# Fitting a minibinder to a lysozyme surface

A tryptophan sits in a loop of a lysozyme from Burkholderiaceae, with valine and leucine nearby and polar and positively charged side chains around them. This patch is the target for a 63-residue minibinder with two helices.

The target sequence, possibly one domain of the protein: MAVNNLIASQSCVDRIKATEELRLVGYLCPAGVPTDGWGHTGPEVRVGRQITLATAQANFDGDLYRKAEQPILNSVKVPLNQNQFDALVSLVFNIGAGNFASSTLLQKLNNRDYAGAAGQFLVWNKVRDPHTKQLVVSNGLSARRAAEKATFETAVA

The starting binder: MKELYIYKEFLEEFIKFLKKLAKFIWKNSPDGDEIDEAIDMLIFLLNEMLEEVEEMIEPIESQ

A model of the two together, with the target as the first chain:
Amino acid sequence: MAVNNLIASQSCVDRIKATEELRLVGYLCPAGVPTDGWGHTGPEVRVGRQITLATAQANFDGDLYRKAEQPILNSVKVPLNQNQFDALVSLVFNIGAGNFASSTLLQKLNNRDYAGAAGQFLVWNKVRDPHTKQLVVSNGLSARRAAEKATFETAVA
Amino acid sequence: MKELYIYKEFLEEFIKFLKKLAKFIWKNSPDGDEIDEAIDMLIFLLNEMLEEVEEMIEPIESQ
């Protein structure tokens, strides 16, 4: 039984959508995966096929639940407020449930170390350079992590 | 082709081992942020590599 019963706020959803390009016509992502909507993939996606905005929205809602909300609800064993939940959703949607599940952030959080968990957002600011194969700091991710940390630390009014 | 599946399995087992190691280190030395964060980043790197391998395999299997 999950400790928390929350969904991402509309402001959280809007911020995540702002970081993802909406494509209503299916295309191949750089990795060769058929993609549409807000980064949506799946067996039904067809290159060149147009979907409606309503379909893209439904797919985004499902992806947000499956990739972020559900993993957070299943793995976090301590109470979260809405701002903390929103911050985690934004992070986990970006880094993936697998990385979150094994993260030091989650370990600190489940040990009731909220301040330590907040600091761990900043760790997730790297991308793999496809040329050098090394992890390099992304300024864009650093800024996103700092904003997510600030959200996590913001008291609920 | 067989090498891609062997490589994929190797990555999966290495990730699994690192997750167990992280839990052990946390249990026995919870204040060791540097090693914990290093393991987090290594798992992240290996997951990126695993995703690349899976994407190489996926188009072949779907043909």

All structures here are computed, and every effect on binding comes from calculation rather than experiment. Each mutant is made from the running best, initially the starting binder, and compared with it. Mutations are always in the binder.

## Around the target's T104 and W124

The first mutant is D40F, on helix 2. The binder's D40 hydrogen-bonds to both the backbone and side chain of target T104, and lies against S103 and W124. Predicted binding strength shrinks sharply, and the mutant cannot be placed reliably. A phenyl ring can make neither hydrogen bond and is probably too bulky here.

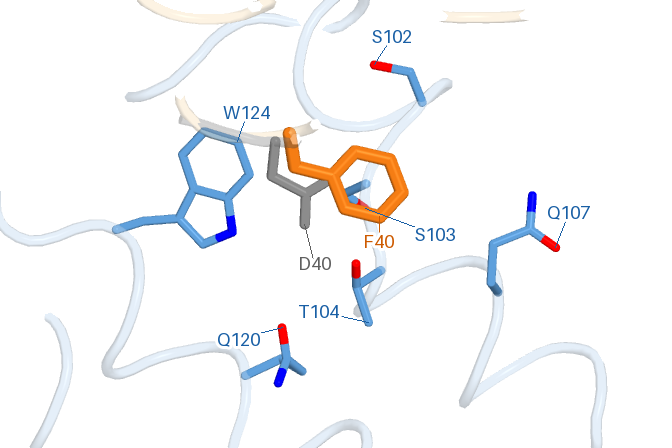
D40F overlaid on the earlier pose near T104 and W124, with the old side chain gray, the new one orange and target residues blue. In every panel, a dashed line is a polar contact in that particular model; only those that persist from model to model count as bonds in the text.

Next come E37D and M41D. The binder's E37 hydrogen-bonds to target Q120 and touches V123, while M41 rests on V123 and W124. The modelled complex is far less stable, with no dependable pose. Burying a carboxylate against valine and tryptophan is a plausible cost, though the shorter residue at 37 may contribute.

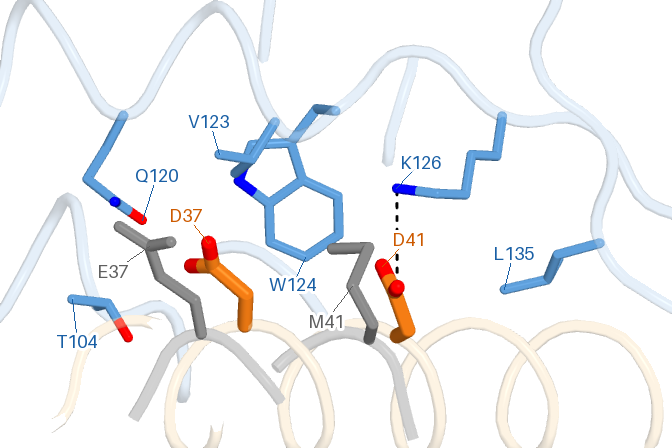
M41D and E37D near the target's Q120, V123 and W124.

## Along W124, R128 and L135

F44L and E48W change a phenylalanine that contacts the target's N99, W124 and L135, and a glutamate that grazes R128. Against the running best, this mutant is predicted to bind more weakly. L44 retains only W124, while W48 settles against the target's V127, R128 and L135. The added ring apparently does not make up for the lost one.

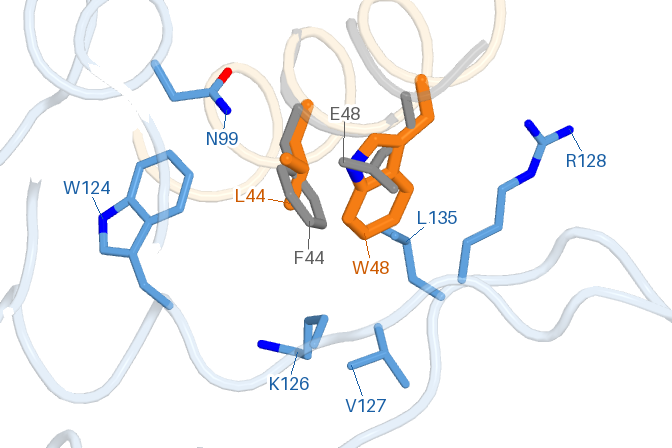
F44L and E48W beside the target's W124, V127, R128 and L135.

Another mutant combines E37D, F44V, L45M and E55R. Alongside the contacts of E37 and F44, it alters L45, which leans on the target's R128 and L135, and E55, which brushes A31 and V33. The binder is expected to hold on far more loosely, and its position is uncertain. Valine could leave a gap where the ring was, but no single mutation can be blamed.

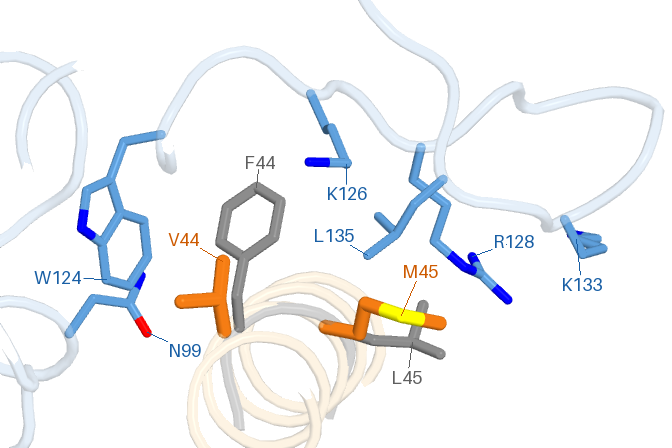
F44V and L45M overlaid on the earlier pose, near the target's W124, R128 and L135.

L45K alone replaces the leucine lying against the target's R128 and L135. The computed effect on affinity is strongly detrimental, and no convincing complex emerges. Lysine probably pays twice, giving up a nonpolar fit and bringing positive charge close to an arginine.

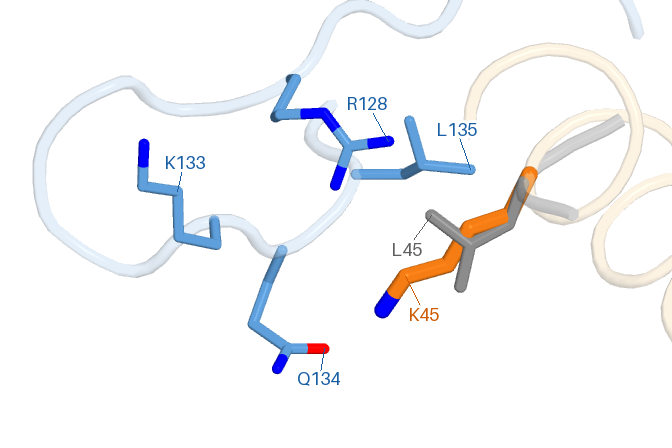
L45K beside the target's R128, K133 and L135.

F44L and L45N together change the neighbors that share the target's L135. With both in place, predicted binding is much weaker, and the pose is unresolved. Asparagine is neutral, so the trouble may be a loss of hydrophobic cover, though F44L clouds that reading.

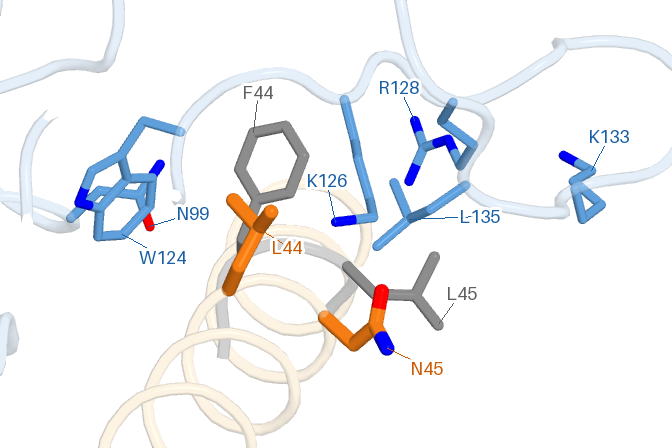
F44L and L45N near the target's W124, R128 and L135.

I43L is paired with F44L next. The binder's I43 only skims the target's N99 and S102, whereas F44 stretches from N99 to L135. Modelled binding strength falls steeply, leaving no trustworthy placement. Every mutant containing F44L has lost ground, which suggests that leucine cannot cover the same surface as the ring.

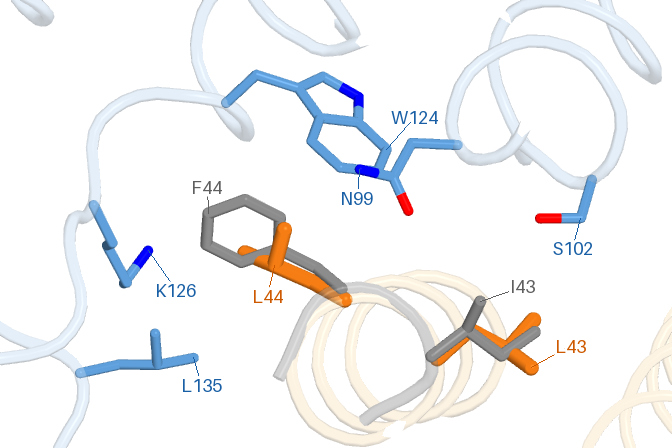
F44L and I43L near the target's N99, S102 and W124.

## Helix 1 and the rim of the site

A22L and E37A alter a helix 1 alanine with no regular target contact and the glutamate bonded to target Q120. Following these mutations, the predicted complex is more stable, and this becomes the running best.

L22 lightly touches the target's S102 and T104, and A37 keeps V123 while giving up Q120. The binder's W26 trades its contacts with target K108 and N111 for S103 and T104, including a hydrogen bond to T104, and D40 loses touch with S103. Leucine may nudge W26 into a better position, but either mutation could account for the gain.

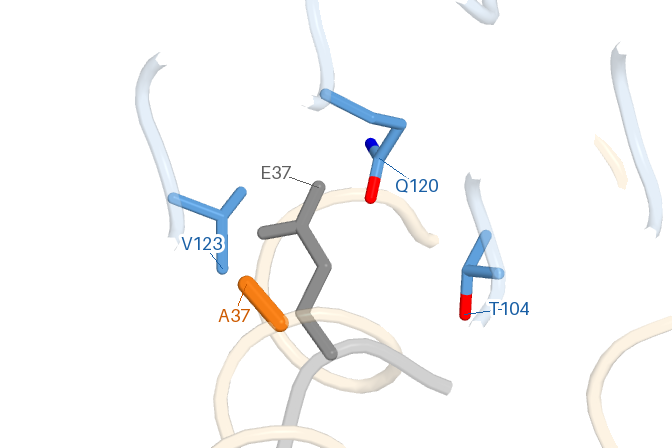
E37A near the target's T104, Q120 and V123.

L22V, W26Y, L45V and E48L span both helices. L22 and W26 meet the target around T104, with W26 also reaching Q107, while L45 and, faintly, E48 meet R128. This mutant is predicted to bind far more weakly than the running best and has no settled pose. Smaller side chains at 22, 26 and 45 may loosen both ends of the interface.

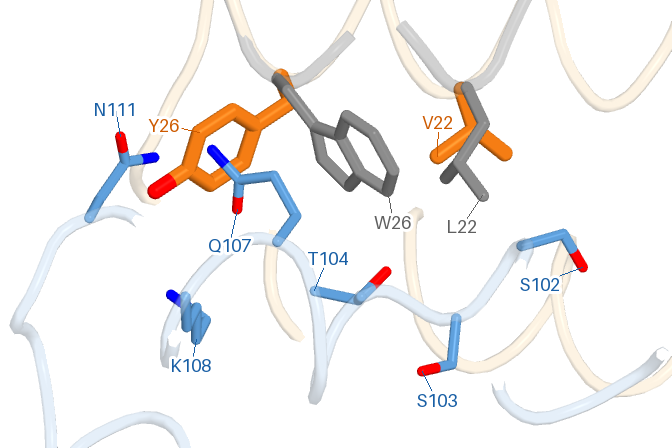
W26Y and L22V overlaid on the earlier pose, near the target's S103, T104 and Q107.

E12K reverses a charge on helix 1, at a position that does not engage the target. The binder is expected to hold on about as tightly as before, so the mutation is not kept. K12 also stays clear of the target, which probably explains the indifference.

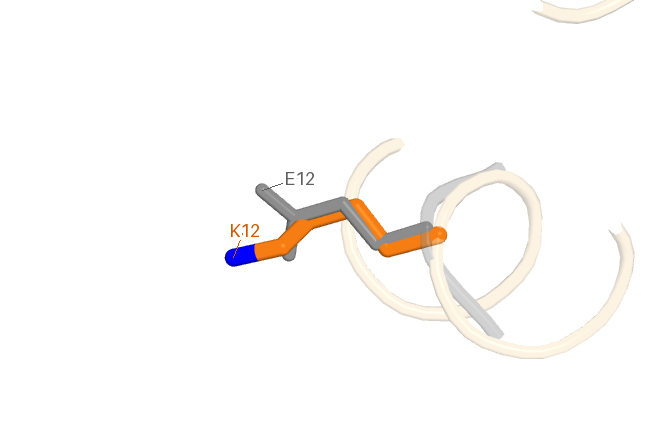
E12K, with no target residue close enough to be drawn.

K19R, I43M, N47Q and E52D are all chemically conservative. K19 touches the target's S102, I43 grazes N99 and S102, N47 hydrogen-bonds to N99, and E52 forms a salt bridge with R128. The predicted effect on affinity is severely detrimental, and the binder's placement becomes doubtful. Polar contacts depend on reach, so lengthening 47 or shortening 52 could break them, though neither change is tried alone.

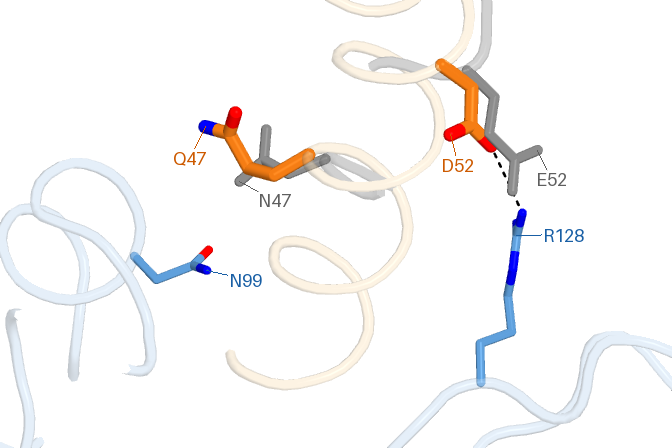
E52D and N47Q with the target's N99 and R128.

D36S changes a helix 2 aspartate that rests against target T104. With it in place, computed binding is stronger, and D36S joins the running best. S36 still touches T104, so the contacts offer no clear explanation. Serine may ease repulsion among the binder's D33, D36 and D40, which line the same helix face.

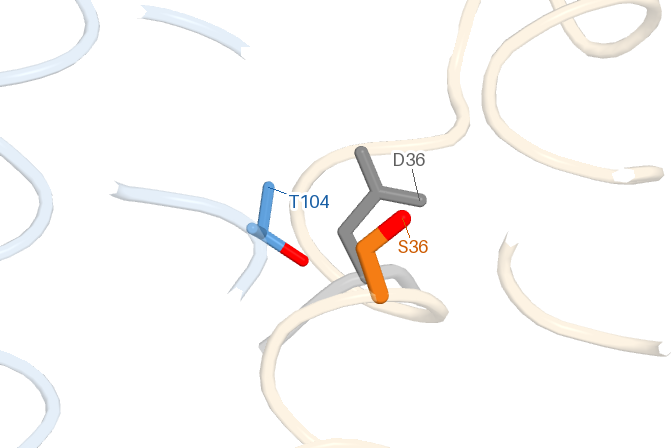
D36S beside the target's T104.

## Helix 2 from R128 back to T104

F44N and E52W replace the ring lying on the target's W124 and L135 and the glutamate paired with R128. Predicted binding strength drops heavily, and no credible pose remains. Asparagine offers little hydrophobic surface and tryptophan cannot form a salt bridge, so either could be responsible.

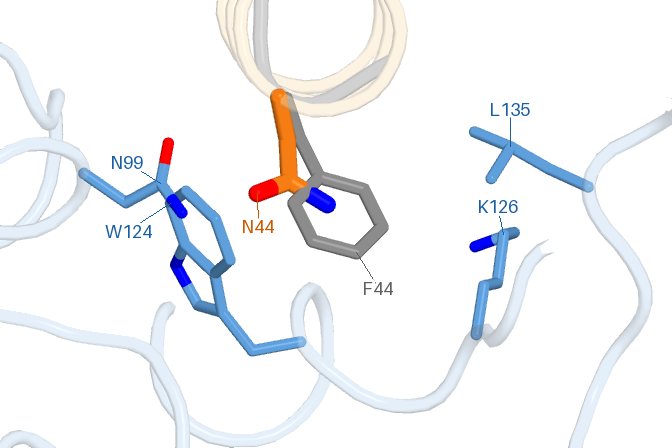
F44N overlaid on the earlier pose, near the target's N99, W124 and L135.

E9K, E13I, E48S and V53T come together. Of the old residues, only E48 reaches the target, with a glancing touch on R128. The modelled complex is more stable, and all four mutations pass into the running best.

S48 now hydrogen-bonds to the target's R128, while K9, I13 and T53 stay out of contact. A short hydroxyl side chain may suit this spot better than a long glutamate. That is the most visible explanation, but the others could act through the binder's fold or charge.

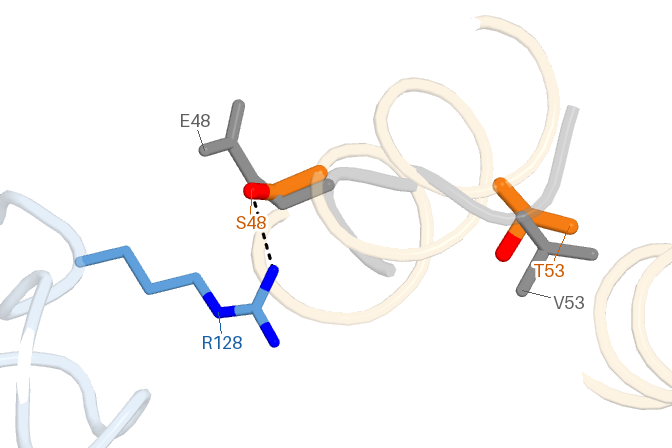
E48S and V53T, with the target's R128.

D40K, M41R, F44Y and L45M rework the middle of helix 2. D40 bonds to target T104, M41 now contacts V123, W124 and K126, and F44 and L45 cover the stretch from N99 to R128 and L135. This mutant is expected to bind much more weakly than the running best, and its pose is unreliable. Lysine cannot accept D40's hydrogen bonds, and arginine brings like charge toward K126. Those likely costs obscure whether tyrosine or methionine would be tolerated.

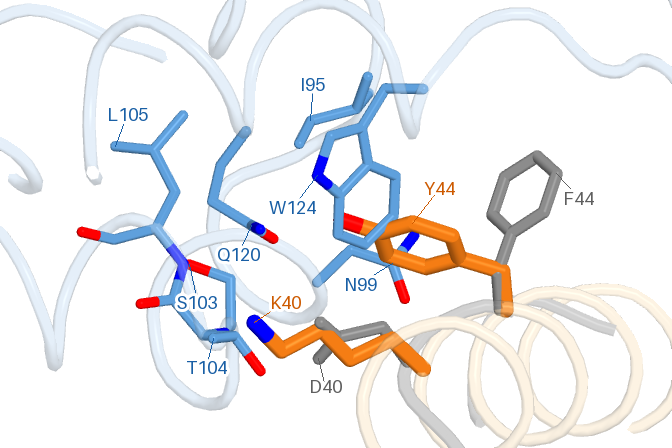
F44Y and D40K overlaid on the earlier pose, near the target's N99, T104 and W124.

D40S puts a small polar residue in place of the aspartate that bonds to target T104 and touches W124. The binder is predicted to hold on far more loosely, with no well-defined complex. Since serine and phenylalanine both fare badly, bulk alone is an unlikely explanation. The site seems to need a carboxylate that can engage T104's backbone and hydroxyl together.

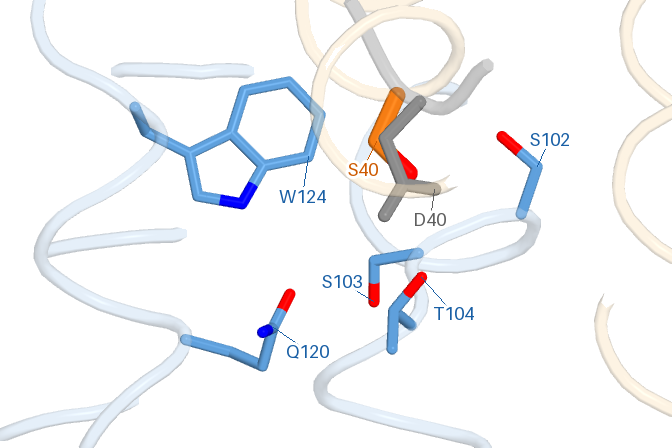
D40S near the target's S103, T104 and W124.

K8R and E55N change one residue on each helix, neither in sustained contact with the target in the running best. Essentially no effect on affinity is expected, and the pair is not carried forward. R8 and N55 also remain outside the interface, presumably leaving it undisturbed.

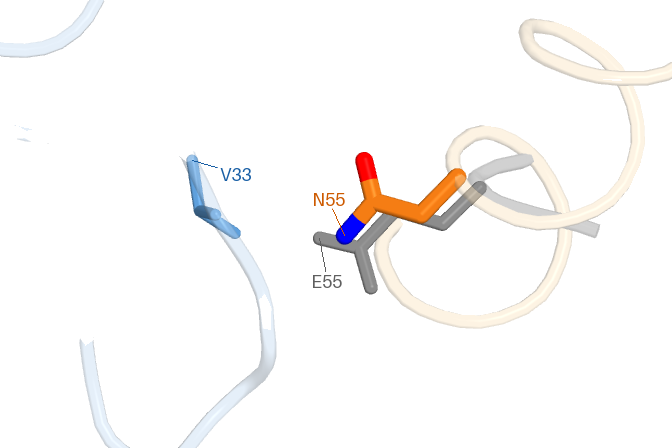
E55N with the target's V33.

## What the target asks of a binder

The best design overall carries E9K, E13I, A22L, D36S, E37A, E48S and V53T. It is predicted to bind far better than the start, and its interface is modelled with confidence.

The final sequence: MKELYIYKKFLEIFIKFLKKLLKFIWKNSPDGDEISAAIDMLIFLLNSMLEETEEMIEPIESQ

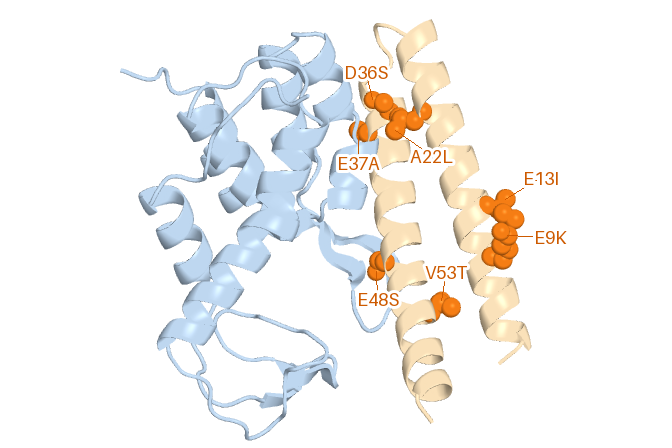
The final complex, with the target pale blue, the binder pale orange and side chains that differ from the start as orange spheres.

The predictions favor a binder aspartate at 40 to hydrogen-bond with target T104, next to a hydrophobic strip of M41, F44 and L45 covering the target's V123, W124 and L135. Single mutations support D40 and L45, while the case for M41 and F44 rests on combinations. On helix 1, the favored arrangement has L22 beside W26, whose ring also bonds to T104.

Around this core, the models favor small residues at binder positions 36 and 37, and polar partners at the edges: D33 for target K108, N47 for N99, S48 for R128, and E52 for R128 and K133. They argue against replacing D40, shrinking F44 or putting charge into the hydrophobic strip, especially a positive charge facing the target's R128.